Client: The target is a VapC family toxin from a bacterial type II toxin-antitoxin system.

Its sequence: MNGTNAILDSNIIIYLSKGILHEKILLEKYQRFYVSIITYIEVLGYKFQSNEEKSLVERLFDKFEIIPIDMNIATIAIEIRQQKKIKLPDALILATAKKFNADLITNNIADFENIEDSISIIKP

The starting minibinder: MSEDESQRKGIAIILRALRLIRHYIRRRGKSATPEEVDRILDFLEELPEGDEDFDEVEAEYDRRVSQ

Computed backbone of the complex, before any changes:
Amino acid sequence: MNGTNAILDSNIIIYLSKGILHEKILLEKYQRFYVSIITYIEVLGYKFQSNEEKSLVERLFDKFEIIPIDMNIATIAIEIRQQKKIKLPDALILATAKKFNADLITNNIADFENIEDSISIIKP
Amino acid sequence: MSEDESQRKGIAIILRALRLIRHYIRRRGKSATPEEVDRILDFLEELPEGDEDFDEVEAEYDRRVSQ
């Protein structure tokens, strides 16, 4: 089995939580899952239909390794933004992916393509 | 069990719980109580390891709560 790491962005977490996307393919392909603190903020800022759904999503984040923005990630994000036009949250997510040698899993390929060649951008 | 395997199992359990809660609400038209959420999580953690069919998991849960 490949020791591949994955970082999930906010729309992927929302799709998983709503049952739109089934996790089997991701759990079979990747060994370890990370999320950026940015993704944590974006998802829990979402208006859930119920308290039990929100509570379970909070527990879901307890299973992920939530990565804060440290100076290493900040430095990587600065380098990315110096070379390409990209929104700050997206640059921080890519920088996190680079630090952890992880694929970025997203439905928004267009936001990330052709920004950082060292990171695979994967649409599930 | 390794840390990576434990993470993947935990992710799967929570996502299965979300599907059961959503299915429960659809069938009964009511949100699950915190106690029902806890019962669902306990049930899912008791299941044998393996890739079990969602319909089989739901049917087993329904049997337990009807007793």
């Amino acid at each position: 089995m490949n020791g591949t790491n994955a970082i999930l962005d906010s729309n992927i977490i929302i799709y998983l939580s709503k049952g739109i996307l089934h996790e089997k393919i991701l759990l079979e392909k990747y060994q370890r899952f990370y999320v950026s603190i940015i993704t944590y903020i974006e998802v829990l800022g979402y208006k859930f239909q119920s308290n039990e759904e929100k509570s379970l999503v909070e527990r879901l984040f307890d299973k992920f390794e939530i990565i804060p923005i440290d100076m290493n990630i900040a430095t990587i994000a600065i380098e990315i933004r110096q070379q390409k036009k990209i929104k700050l949250p997206d640059a921080l997510i890519l920088a996190t992916a680079k630090k952890f040698n992880a694929d970025l899993i997203t439905n928004n390929i267009a936001d990330f393509e052709n920004i950082e060649d060292s990171i695979s951008i994967i649409k599930p | 069990m390794s840390e990576d395997e434990s993470q993947r199992k935990g992710i799967a359990i929570i996502l299965r719980a979300l599907r059961l809660i959503r299915h429960y609400i659809r069938r009964r038209g009511k949100s699950a109580t915190p106690e029902e959420v806890d019962r669902i999580l306990d049930f899912l953690e008791e299941l044998p390891e393996g890739d079990e069919d969602f319909d089989e998991v739901e049917a087993e849960y329904d049997r337990r709560v009807s007793q």

Consultant: Every structure and binding outcome discussed here is predicted by computation rather than measured.

Client: The first round makes the replacement E3P in the binder's first helix. What happens?

Consultant: The rank is about the same, so the starting sequence remains the working design. Glutamate and proline both only graze the target's Arg32, so there seems little to lose.

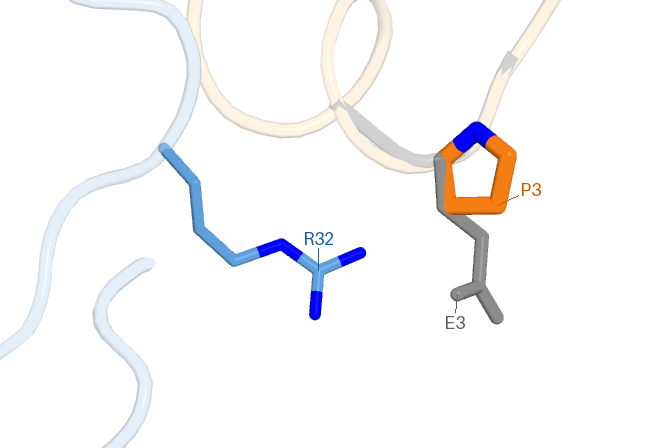
E3P near target Arg32, with the old side chain gray, the new one orange and the target's residues blue. In every panel, a dashed line is a polar contact in that particular model; the text goes by what most predictions agree on, which may be fewer bonds.

Client: What about V37A, in the second helix?

Consultant: Predicted affinity decreases, and Val37 stays. Valine rests against the target's Glu52 and Leu56, whereas alanine makes no lasting contact. Binder Ile21 now meets that leucine, apparently without making up the loss.

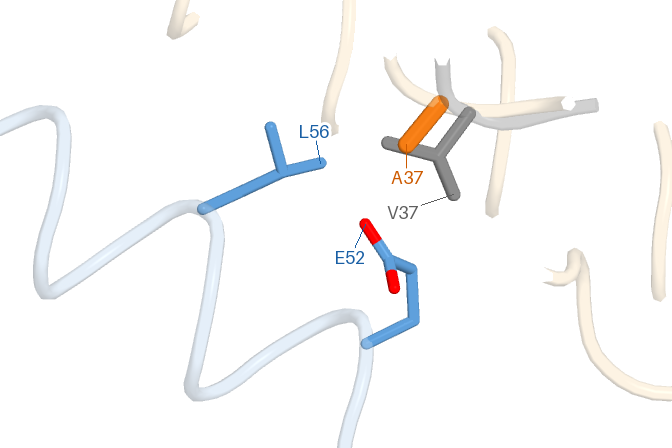
V37A with target Glu52 and Leu56.

Client: How does I11F+D51Q fare?

Consultant: It ranks far lower and is dropped. In the first helix, Ile11 sits against the target's Phe33, Leu60 and Phe64; phenylalanine keeps these and adds Leu16 and Leu27. In a binder loop, Gln51 loses the salt bridge that aspartate makes with target Lys24. The ring may crowd the hydrophobic patch, or the lost charge may matter, but this round cannot separate them.

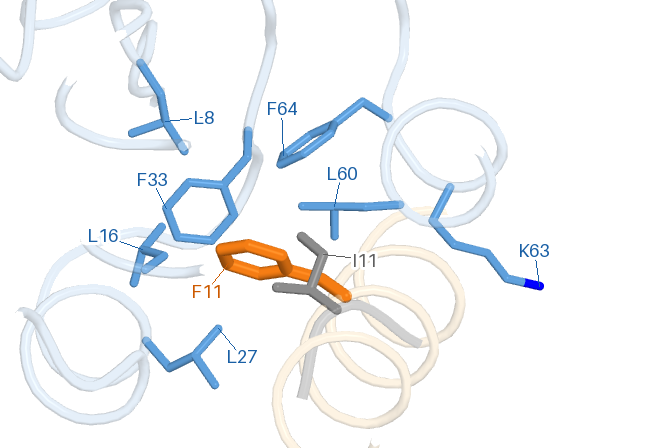
I11F among target residues including Leu16, Leu27, Phe33, Leu60 and Phe64.

Client: And A12R, in the first helix?

Consultant: It is predicted to boost binding and joins the working design. Alanine hardly reaches the target's Glu23 and Leu27, while arginine lies against Leu27. Its long hydrocarbon stem probably supplies useful packing, since no salt bridge appears.

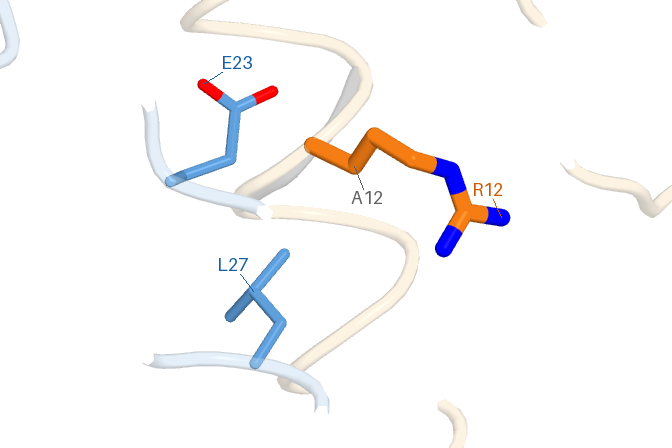
A12R beside target Glu23 and Leu27.

Client: What does L18A do, further along that helix?

Consultant: The design is predicted to bind worse, so Leu18 stays. Leucine touches the target's Ser17, Glu53 and Leu56; alanine retains only Ser17. Binder Arg22 also loses its backbone hydrogen bond to that serine. New salt bridges from binder Arg26 to target Glu52 and Glu53 seem unable to offset the missing bulk.

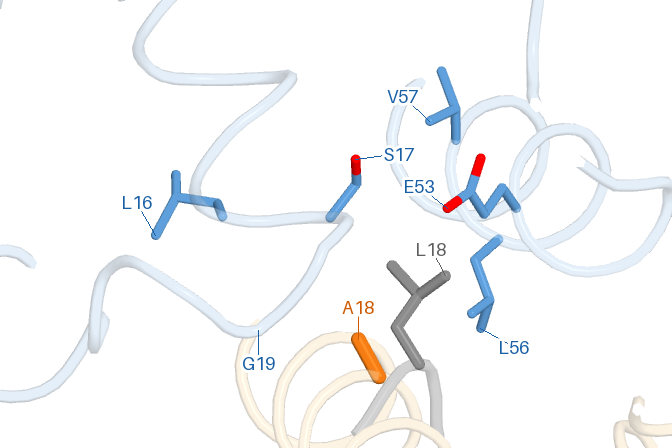
L18A with nearby target residues including Ser17, Glu53 and Leu56.

Client: What comes of Q7L+R22K, both in the first helix?

Consultant: Predicted affinity holds roughly steady, and neither is adopted. Gln7 hydrogen-bonds to the target backbone at Phe33 and Lys63, whereas leucine simply leans on Lys63. Lysine at binder position 22 trades a backbone hydrogen bond with target Ser17 for one with Lys18, and loses the Glu53 salt bridge. Added packing by binder Ile11 and Pro34 may compensate.

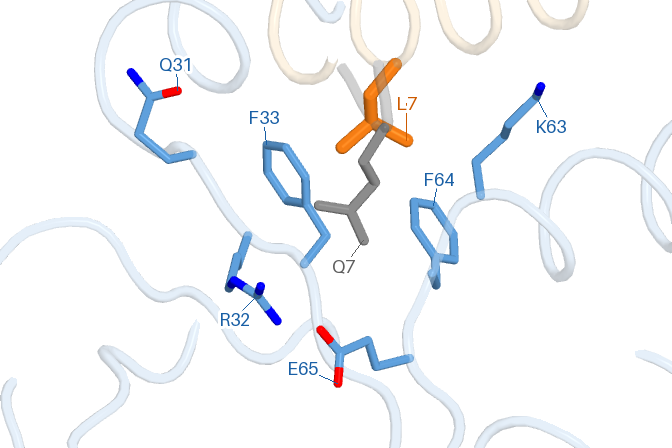
Q7L with target residues including Phe33 and Lys63.

Client: And R63A, in the binder's third helix?

Consultant: It ranks about level, leaving the working design as it is. Neither side chain has a persistent contact with the target.

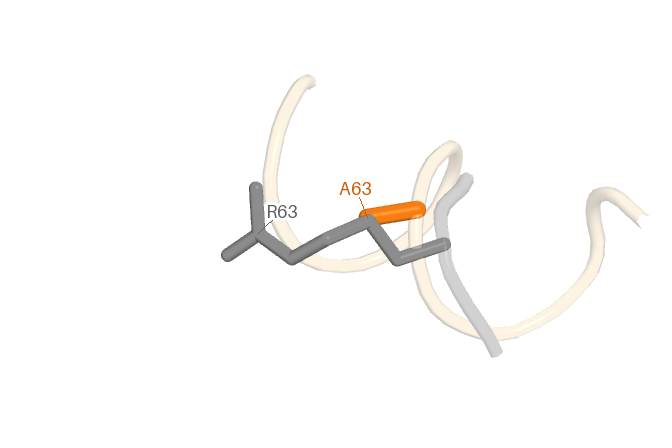
R63A, with no target residue close enough to draw.

Client: Back in the first helix, how does L15Q do?

Consultant: Predicted affinity decreases sharply, and Leu15 is retained. Leucine nestles against the target's Leu16, Glu23 and Leu60. Glutamine loses Leu60, though it hydrogen-bonds to the target backbone at Leu16 and Leu21, and binder Arg8 rearranges its contacts. Burying a polar amide in this oily site probably costs more than the new bonds return.

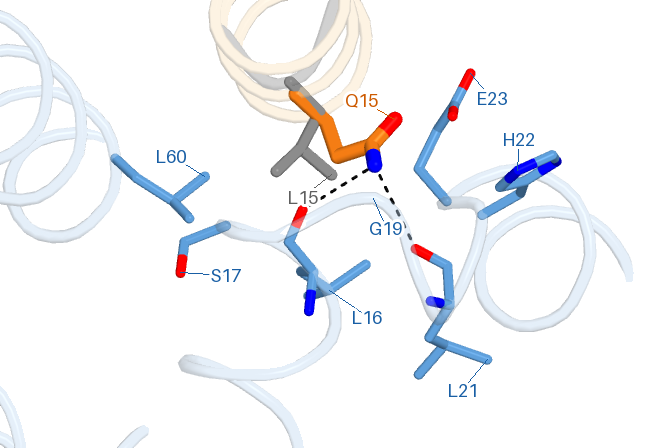
L15Q amid target residues including Leu16, Leu21, Glu23 and Leu60.

Client: What about E3A?

Consultant: Predicted binding is essentially unchanged, so Glu3 stays. Alanine gives up a faint contact with target Arg32. Together with the proline result, this suggests the position contributes little.

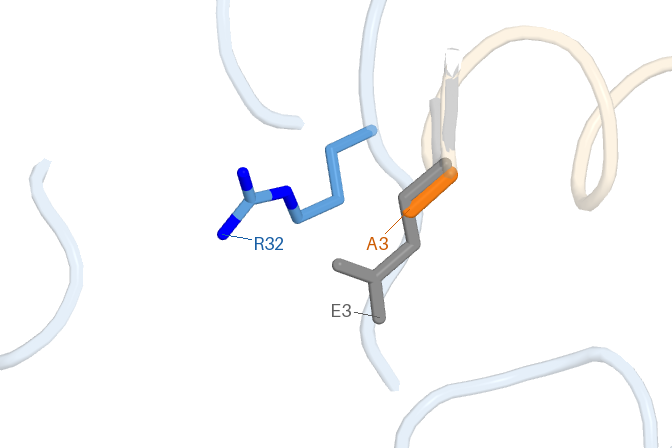
E3A near target Arg32.

Client: How does A17Q turn out, midway along the first helix?

Consultant: It ranks lower and is set aside. Both alanine and glutamine touch target Leu56. Elsewhere, binder Arg19 gains a hydrogen bond to target His22, while the backbone of binder Ala32 loses one to target Glu52. A small nonpolar residue may fit better beside the leucine, but the contacts offer no clear explanation.

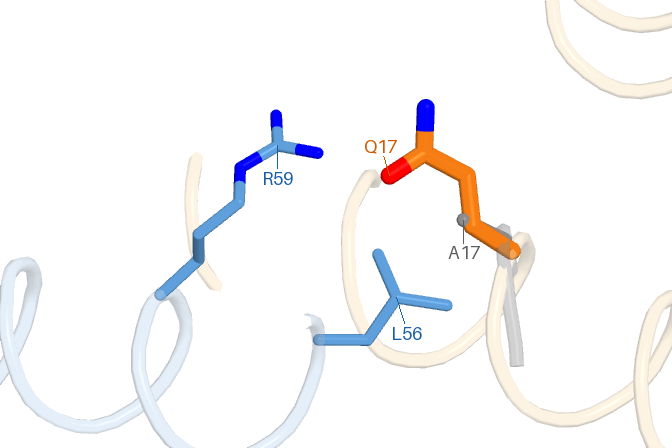
A17Q with target Leu56 and Arg59.

Client: And D4Y, near the start of that helix?

Consultant: This replacement is predicted to diminish binding and is not kept. Tyrosine still lies against the target's Gln31 and Arg32, but a hydrogen bond replaces aspartate's salt bridge to Arg32. Binder Glu3 also comes near target Glu65. The lost charge pairing, the bulky ring or repulsion between those glutamates could contribute.

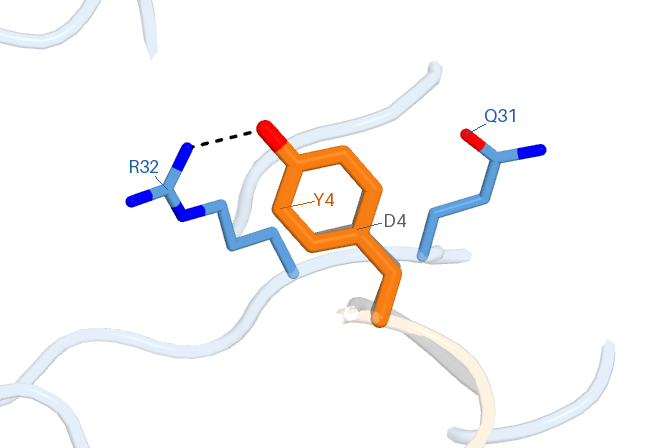
D4Y beside target Gln31 and Arg32.

Client: What does E60R do in the third helix?

Consultant: The rank hardly moves, and Glu60 remains. Neither residue engages the target steadily, which probably explains why reversing the charge matters so little.

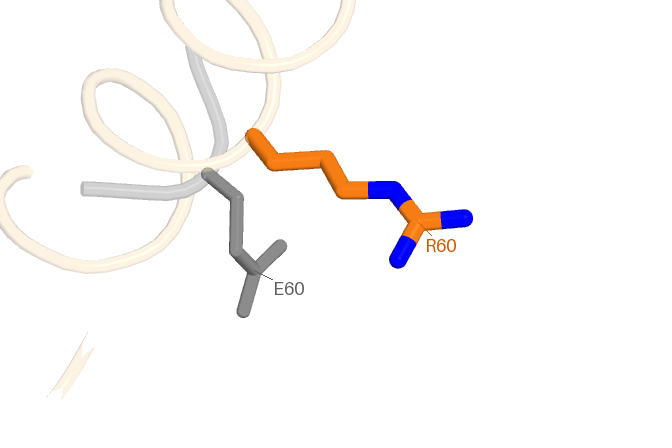
E60R, with no target residue within drawing range.

Client: How about I25R, in the first helix?

Consultant: Predicted affinity increases, and Arg25 enters the working design. Isoleucine only brushes the target's Glu52. Arginine forms a salt bridge with it and hydrogen-bonds to Gln49 and Ser50 in a target loop, while binder Ile21 gains contact with the same glutamate. A long, positive side chain seems well matched to this polar, acidic patch.

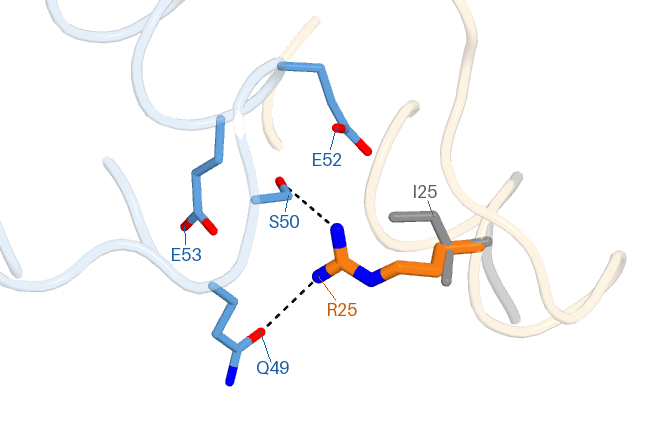
I25R with target Gln49, Ser50, Glu52 and Glu53.

Client: What happens with D38E+I40M, in the second helix?

Consultant: The pair is predicted to bind better, so both carry forward. Glu38 preserves aspartate's salt bridge to target Arg59, and neither isoleucine nor methionine at binder position 40 holds a target contact. Glutamate's extra reach might ease the bridge, or methionine might settle the binder's fold, but neither can be credited alone.

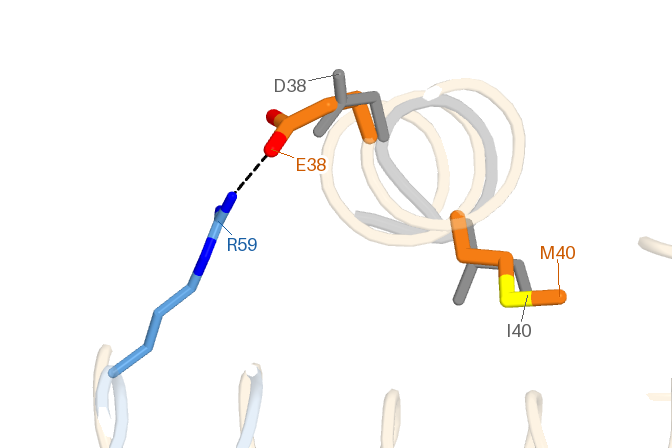
D38E+I40M with target Arg59.

Client: And D4G+R22K?

Consultant: It ranks about the same as the working design and is not adopted. Glycine loses the salt bridge to target Arg32 and only skims that residue and Gln31. Lysine again shifts a backbone hydrogen bond from target Ser17 to Lys18. Unless the replacements offset each other, the bridge is dispensable, so its loss alone may not explain the tyrosine result.

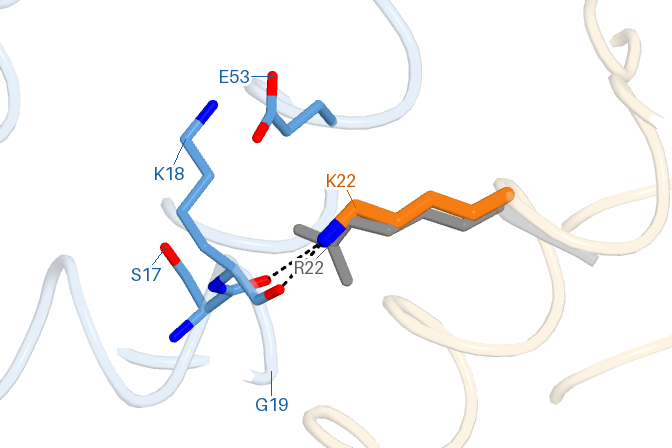
R22K with target Ser17, Lys18, Gly19 and Glu53.

Client: What does I14V do, in the first helix?

Consultant: Predicted affinity stays much the same, and Ile14 is kept. Valine maintains contact with the target's Leu56, Arg59 and Leu60 and adds Lys63, so a slightly smaller branched hydrophobe appears adequate.

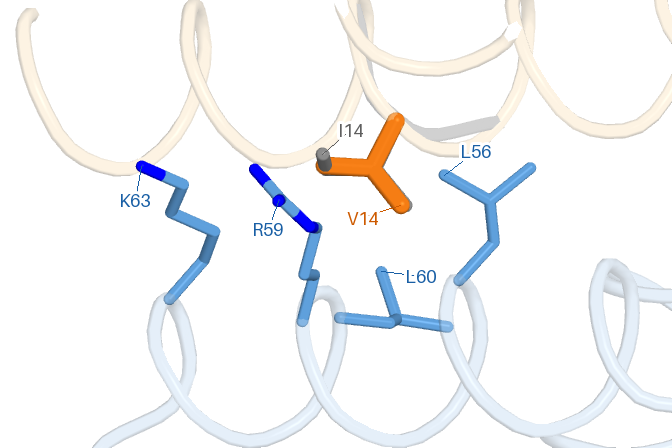
I14V with target Leu56, Arg59, Leu60 and Lys63.

Client: Which design comes out best overall?

Consultant: The one carrying A12R+I25R+D38E+I40M. It ranks far higher than the start, and its interface is predicted with confidence.

Its sequence: MSEDESQRKGIRIILRALRLIRHYRRRRGKSATPEEVERMLDFLEELPEGDEDFDEVEAEYDRRVSQ

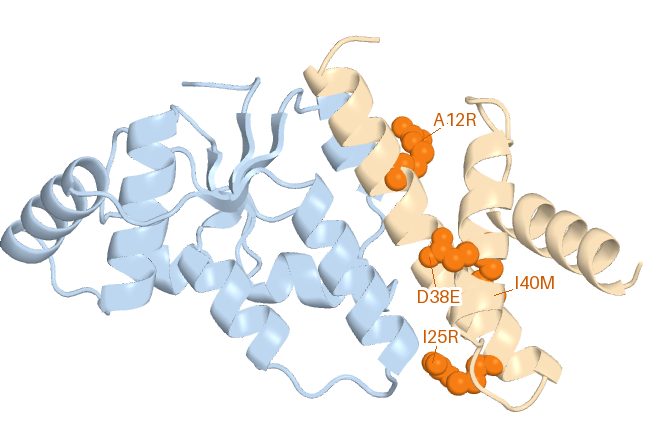
The final complex, with the target pale blue, the binder pale orange and side chains differing from the start as orange spheres.

Client: So what does this target want from a binder?

Consultant: The predictions favor a hydrophobic face on the first helix, where Ile11, Ile14, Leu15 and Leu18 cover the target's Leu16, Phe33, Leu56, Leu60 and Phe64. Binder Val37 and Leu41 support it from the second helix, and alanine is preferred to glutamine at position 17.

Around that core they favor long, charged side chains: binder Arg12 against target Leu27, binder Arg25 paired with target Glu52, and binder Glu38 paired with target Arg59, though Glu38 is assessed only together with Met40. Binder positions 3, 60 and 63 tolerate the replacements tried.

They argue against making binder position 15 polar, shrinking 18 or 37 to alanine, placing tyrosine at 4, or combining phenylalanine at 11 with glutamine at 51. In these models, extra polar contacts do not appear to repay the loss of core hydrophobic packing.